Q: The site on YbcJ, a putative RNA-binding protein from Escherichia coli, mixes greasy side chains with charged ones. How can a minibinder cover the first kind while satisfying the second?

The target is: MATFSLGKHPHVELCDLLKLEGWSESGAQAKIAIAEGQVKVDGAVETRKRCKIVAGQTVSFAGHSVQVVA

The starting binder is: SFMREIRREVYWRKIDGRPEEAARLILELLSPEEIIAVVRALFPDSDEDADRLERVVRNSGREEVYREVVRLIRA

A model of the two together, with the target as the first chain:
């Protein structure tokens, strides 16, 4: 499974993670995908675009997944 | 990939409150098309802002591009 390292940062916002991984072409598309319930955090649909994702959580969208790590 | 690493470097600089540094990184390392791709991916919340960025990049000098990129990072 692919990983995303937070480095020294305590979290990444969900919509930003989609953009950083290249799973969406724009911030607007990322936010729409989340609002429409297409994104899961730890297997559960998450609709809050600014949900803070911390180390240990797994995010999935459109056949992609990533585990967030320290 | 190079573009993923650039997206991460730009993003964390924004989060750390250094939008001018992020914009300089973008303009120093990226071609015009890459600038459009990275900034469009990360910053504008609307198609109108994204389309304006593209027009500025294609039709303006580096100072105008820099200012538009900083504006979008801060937005």
């Amino acid at each position: 499974m692919a990983t995303f390292s937070l480095g020294k940062h305590p979290h990444v916002e969900l919509c930003d993670l989609l953009k950083l991984e290249g799973w969406s072409e724009s911030g607007a598309q990322a936010k729409i995908a989340i609002a429409e319930g297409q994104v899961k955090v730890d297997g559960a649909v998450e609709t809050r675009k600014r949900c803070k994702i911390v180390a240990g959580q797994t995010v999935s969208f459109a056949g992609h997944s990533v585990q967030v790590v320290a | 990939s190079f573009m993923r690493e650039i997206r991460r470097e730009v993003y964390w600089r924004k989060i750390d409150g250094r939008p001018e540094e992020a914009a300089r990184l973008i303009l120093e390392l990226l071609s015009p098309e890459e600038i459009i791709a990275v900034v469009r991916a990360l910053f504008p919340d609307s198609d109108e802002d994204a389309d304006r960025l593209e027009r500025v990049v294609r039709n303006s000098g580096r100072e105008e591009v820099y200012r538009e990129v900083v504006r979008l990072i801060r937005a």

A: We can compare each variant with the baseline, the best design so far. All structures and outcomes here are computational predictions, untested by experiment. Residues belong to the binder unless I call them the target's.

Q: What does S46D do?

A: S46 sits in a loop with no lasting target contact. Computed binding is essentially unchanged, so the baseline stays. The aspartate finds no partner either, though R8 gains a hydrogen bond to the target's S5 backbone.

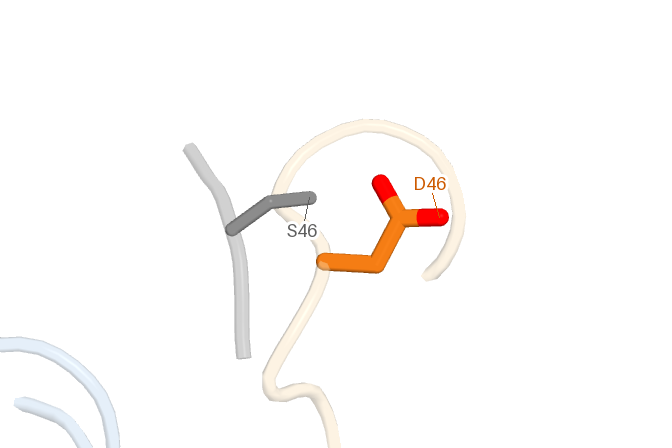
S46D is shown with the old side chain gray and the new orange; target residues, blue elsewhere, are too distant to appear. Only one of the repeated predictions is pictured each time, with dashes for its possible hydrogen bonds; the text follows the consensus of the predictions, so the two can differ.

Q: And R7F/R40T/L42I?

A: R7, in helix 1, hydrogen-bonds to the backbone of target K19 and L20 and rests against the latter. In helix 3, R40 grazes target E25, S26 and G27, while L42 lies against target K19 and bonds to it through its own backbone. Computed binding goes down sharply. F7 only brushes target L20, T40 touches nothing steadily, and I42 keeps just the backbone bond. Phenylalanine's inability to replace arginine's hydrogen bonds may contribute.

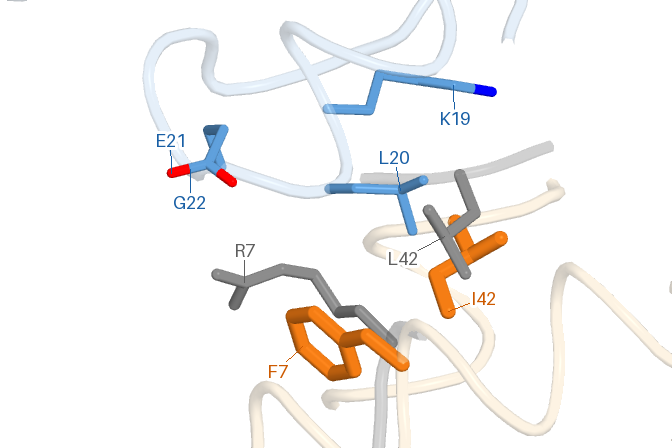
R7F and L42I are shown with target K19, L20, E21 and G22.

Q: What about D16Q/D45E?

A: The binder's D16, in helix 1, hydrogen-bonds to target H9, and loop residue D45 forms a salt bridge with target K31. The pair is predicted to weaken binding. E45 keeps the bridge, but Q16 loses the hydrogen bond and Y11 slips off target V12, two plausible costs.

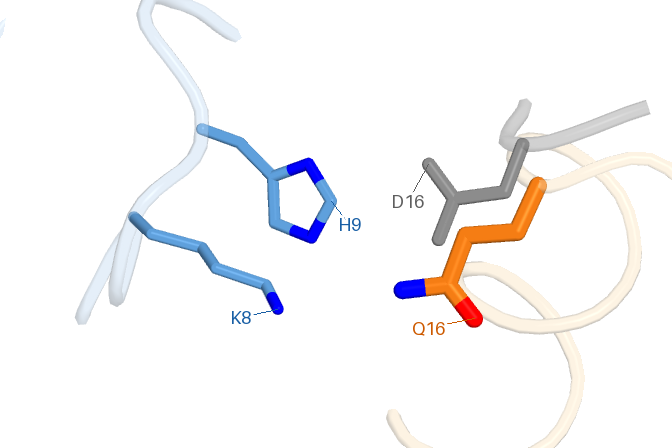
D16Q is shown with target K8 and H9.

Q: How does R8Q fare?

A: R8, in helix 1, leans on target F4 and pairs with target E21. This substitution is computed to be favorable and enters the baseline. Q8 keeps the packing without the salt bridge. Perhaps that ion pair does not repay the cost of immobilizing and partly desolvating an arginine.

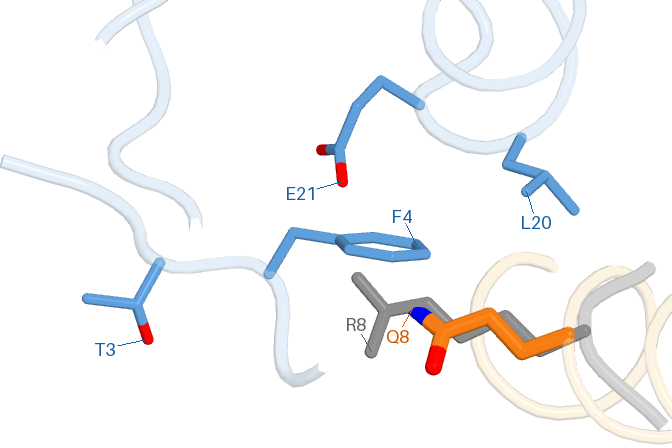
R8Q is shown with target T3, F4, L20 and E21.

Q: What happens with Y11R?

A: Y11, in helix 1, lies across target V12, D16 and L20 and hydrogen-bonds to that aspartate. The variant is predicted to bind far worse, and it cannot be placed reliably on the target. Tyrosine probably suits this spot by combining a broad ring with a polar tip, whereas arginine brings charge to a partly greasy surface.

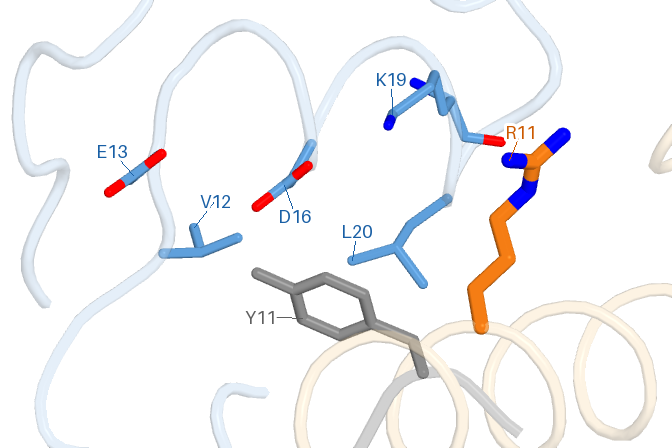
Y11R is shown with target V12, E13, D16, K19 and L20.

Q: And R4Y/W12L/L42E?

A: In helix 1, R4 bonds to the target's T3 backbone and pairs with its E21, while W12 covers target F4, L6, H9 and V12. L42 meets target K19. Computed binding goes down steeply, leaving no trustworthy arrangement. Shrinking the tryptophan and replacing leucine with a charge could both sacrifice hydrophobic contact.

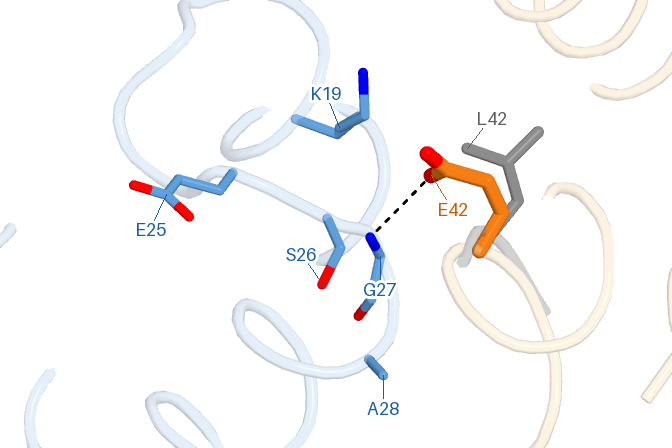
L42E is shown with target K19, E25, S26, G27 and A28, the old binder laid onto the new pose.

Q: What of R7S/Q8Y/W12Y?

A: R7 holds the backbone at target K19 and L20, Q8 touches target F4, and W12 covers the patch around it. The combination is computed to be very unfavorable. Its docking is uncertain, so lost reach at position 7 and a smaller ring at 12 are only possible explanations.

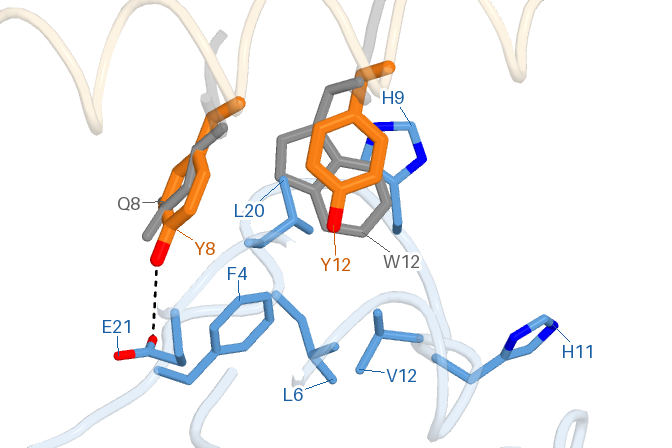
W12Y and Q8Y are shown with target residues including F4, L6, H9 and V12.

Q: How about Q8R/E9Q?

A: Q8 rests on target F4, and its helix neighbor E9 has no stable contact. Binding is predicted to weaken. R8 keeps the packing and bonds to the target's S5 backbone, but R7 loses its bond to target K19 and W12 leaves target V12. Arginine here may unsettle its neighbors, although E9Q could also matter.

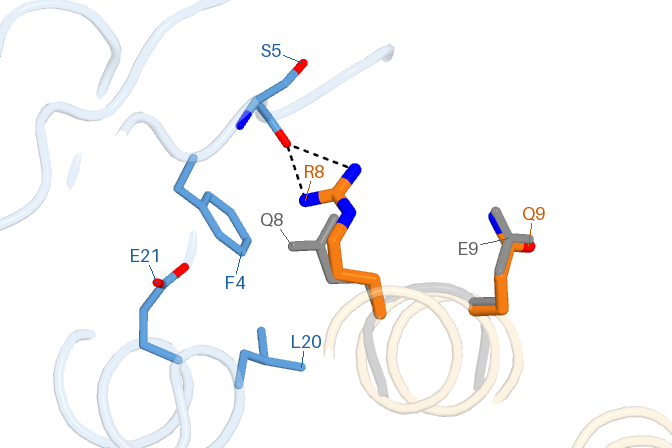
Q8R/E9Q is shown with target F4, S5, L20 and E21.

Q: What does R40K do?

A: R40 skims target E25 and S26. Computed binding holds about level, and the baseline stands. Lysine skims the same residues, suggesting a peripheral position. The bridge from D45 to target K31 disappears without evident cost.

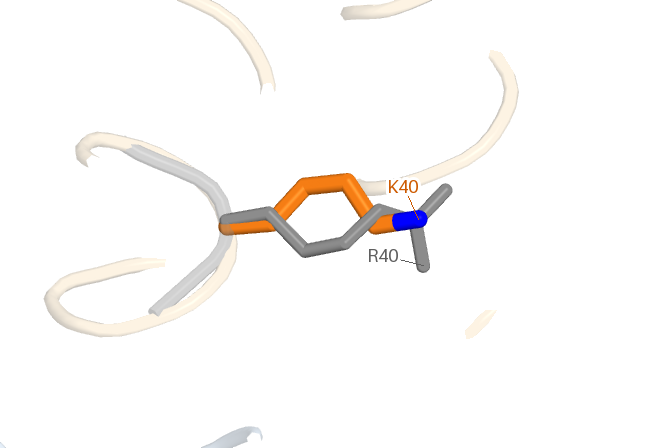
R40K is shown with no target residue near enough to draw.

Q: And R40D/P44V?

A: R40 has only those glancing contacts, and P44, in a loop, has no steady ones. Computed binding goes up, and both join the baseline. D40 still just skims target E25 and S26, while V44 brushes target S26 and G27. Such light contacts do not explain the gain, though removing proline might relax the loop.

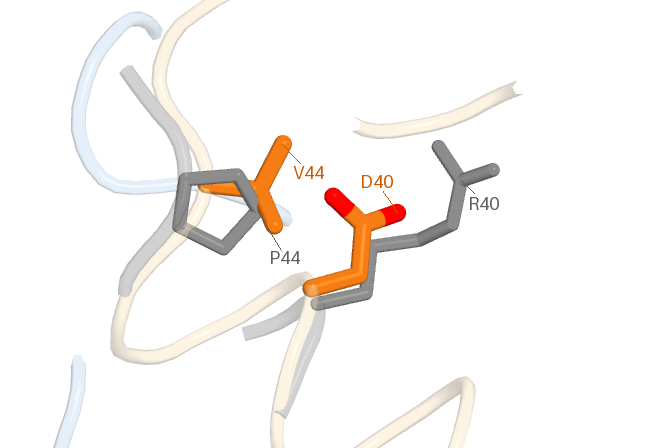
R40D/P44V is shown with no target residue in range.

Q: What about S60G?

A: S60 is a loop residue that does not engage the target. Predicted binding is much the same, so serine stays. Glycine makes no contact either, which probably explains the indifference.

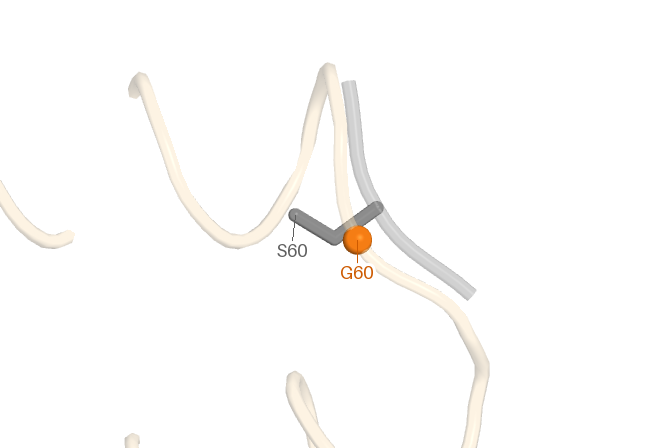
S60G is shown without any nearby target residue.

Q: How does R7F/W12Y/A41E fare?

A: R7 now bonds to and rests on target L20, W12 covers its usual patch, and A41, in helix 3, lightly touches target K19 and E25 through G27. This variant is predicted to bind much worse, with no dependable placement. Altering two anchors while adding bulk and charge at the rim may be too disruptive.

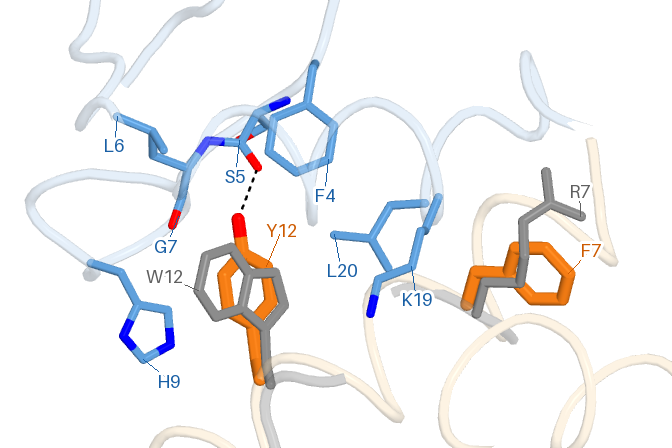
W12Y and R7F are shown with target residues including F4, L6, H9, K19 and L20.

Q: And R7Y/Q8R/A41R?

A: R7 holds target L20, Q8 meets target F4, and A41 grazes the rim. The set is predicted to weaken binding greatly. R8 bonds to the target's T3 backbone and pairs with its E21, both of which R4 loses. R41 bonds to the target's K19 backbone, but L42 loses its bond to that residue, and Y7 hardly reaches target L20. The new bonds seem largely to displace existing ones.

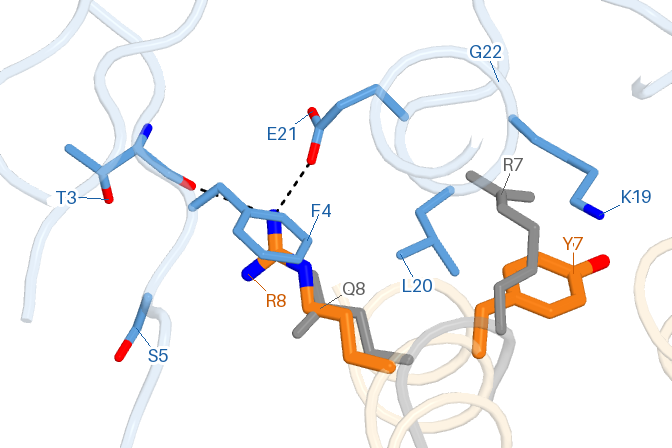
Q8R and R7Y are shown with target residues including T3, F4, K19, L20 and E21.

Q: What happens with R7V/Y11R/W12Y?

A: These residues form the helix 1 face spanning target L20, D16, V12, H9, L6 and F4. The change is computed to be strongly unfavorable, and no convincing complex emerges. Y11R is damaging alone and could suffice to explain this.

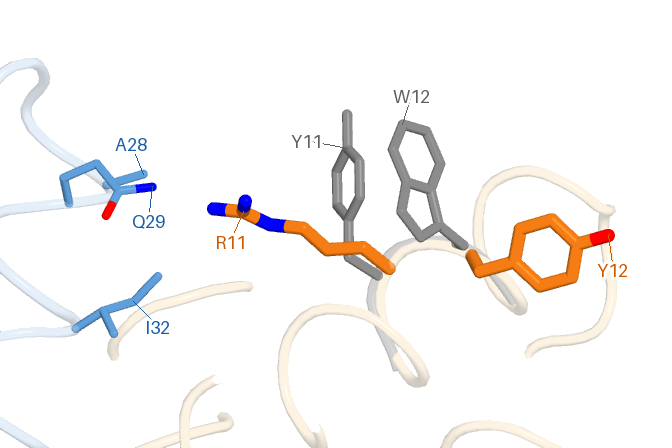
Y11R and W12Y are shown with target A28, Q29 and I32, the old binder laid onto the new pose.

Q: What of I6M/E54R/A75Q?

A: I6 in helix 1, E54 in helix 4 and A75 at the chain's end all lack persistent target contacts. The trio is predicted to strengthen binding and is carried forward. The new residues lack such contacts too, so the interface offers no explanation.

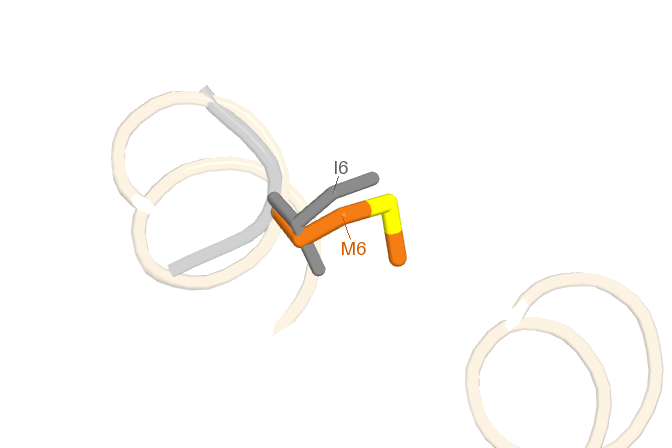
I6M is shown with no target residue close by.

Q: How about D40R?

A: In this baseline, D40 has no steady partner. Computed binding scarcely moves, so aspartate remains. R40 lies against target E25 and forms a salt bridge, but W12 loses target V12, and D45 trades target K31 for K19, nearing the like-charged target D16. Gains and losses may cancel.

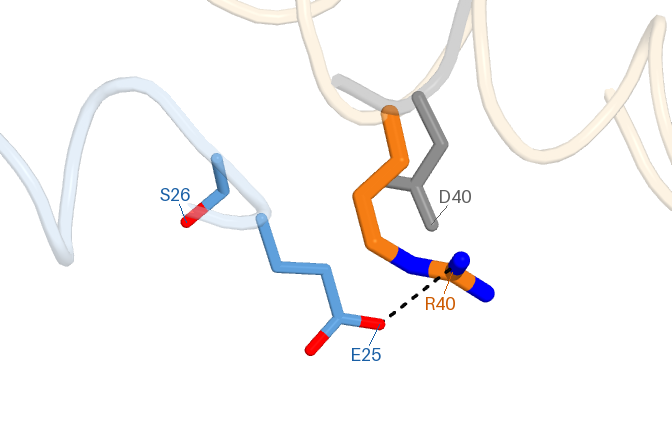
D40R is shown with target E25 and S26.

Q: And L42V/V44H/D45Q?

A: L42 nestles against target K19 and L20, V44 brushes target G27, and D45 pairs with target K31. Computed binding goes down a long way. H44 packs against and hydrogen-bonds to target G27, A28 and K31, yet V42 keeps only its backbone bond, Q45 disengages, and R18 approaches the like-charged target K8. Lost leucine packing may be part of the cost, but no variant isolates it.

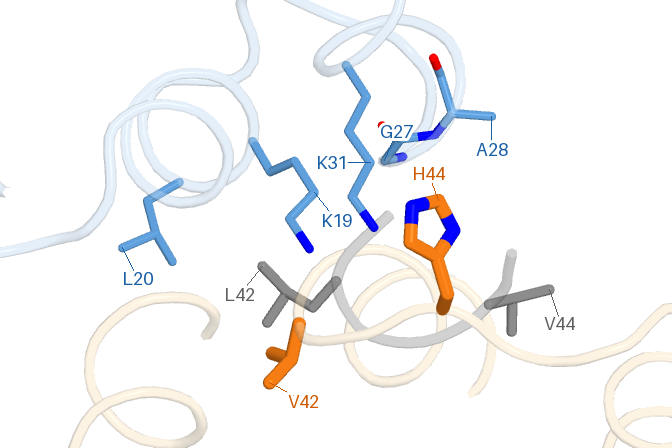
V44H and L42V are shown with target K19, L20, G27, A28 and K31.

Q: Which design is best overall?

A: The one carrying I6M/R8Q/R40D/P44V/E54R/A75Q. It is predicted to bind far better than the start, with a confidently modelled interface.

Its sequence is: SFMREMRQEVYWRKIDGRPEEAARLILELLSPEEIIAVVDALFVDSDEDADRLRRVVRNSGREEVYREVVRLIRQ

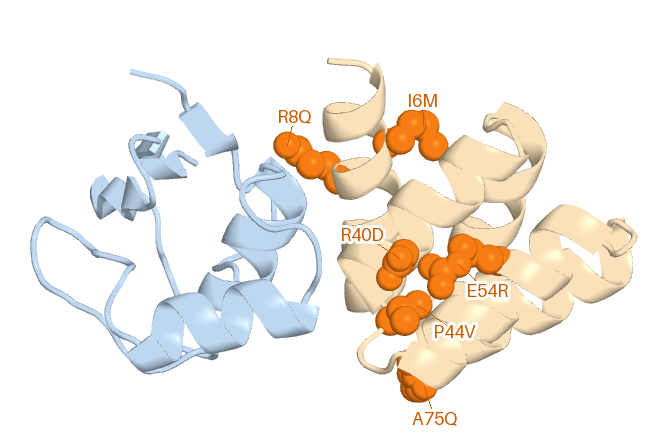
The final complex is shown with the target pale blue, the binder pale orange and the substituted side chains as orange spheres.

Q: So what does this target want from a binder?

A: The predictions favor an aromatic center on helix 1: Y11 over target V12, D16 and L20, and W12 over target F4, L6, H9 and V12. Polar side chains surround it, with R4 and R7 donating hydrogen bonds to target backbone, the binder's D16 meeting target H9, and glutamine preferred to arginine at position 8. Beyond that helix, L42 supplies nonpolar packing against target K19 and L20, and acidic D45 meets target K31, though that bridge seems dispensable. Positions 40, 46 and 60 tolerate the single substitutions tried.

The predictions argue against arginine at 11. They also disfavor replacing R7, W12 or L42, although that evidence comes only from combined substitutions. Extra contacts at the rim appear to offer little when central ones are lost.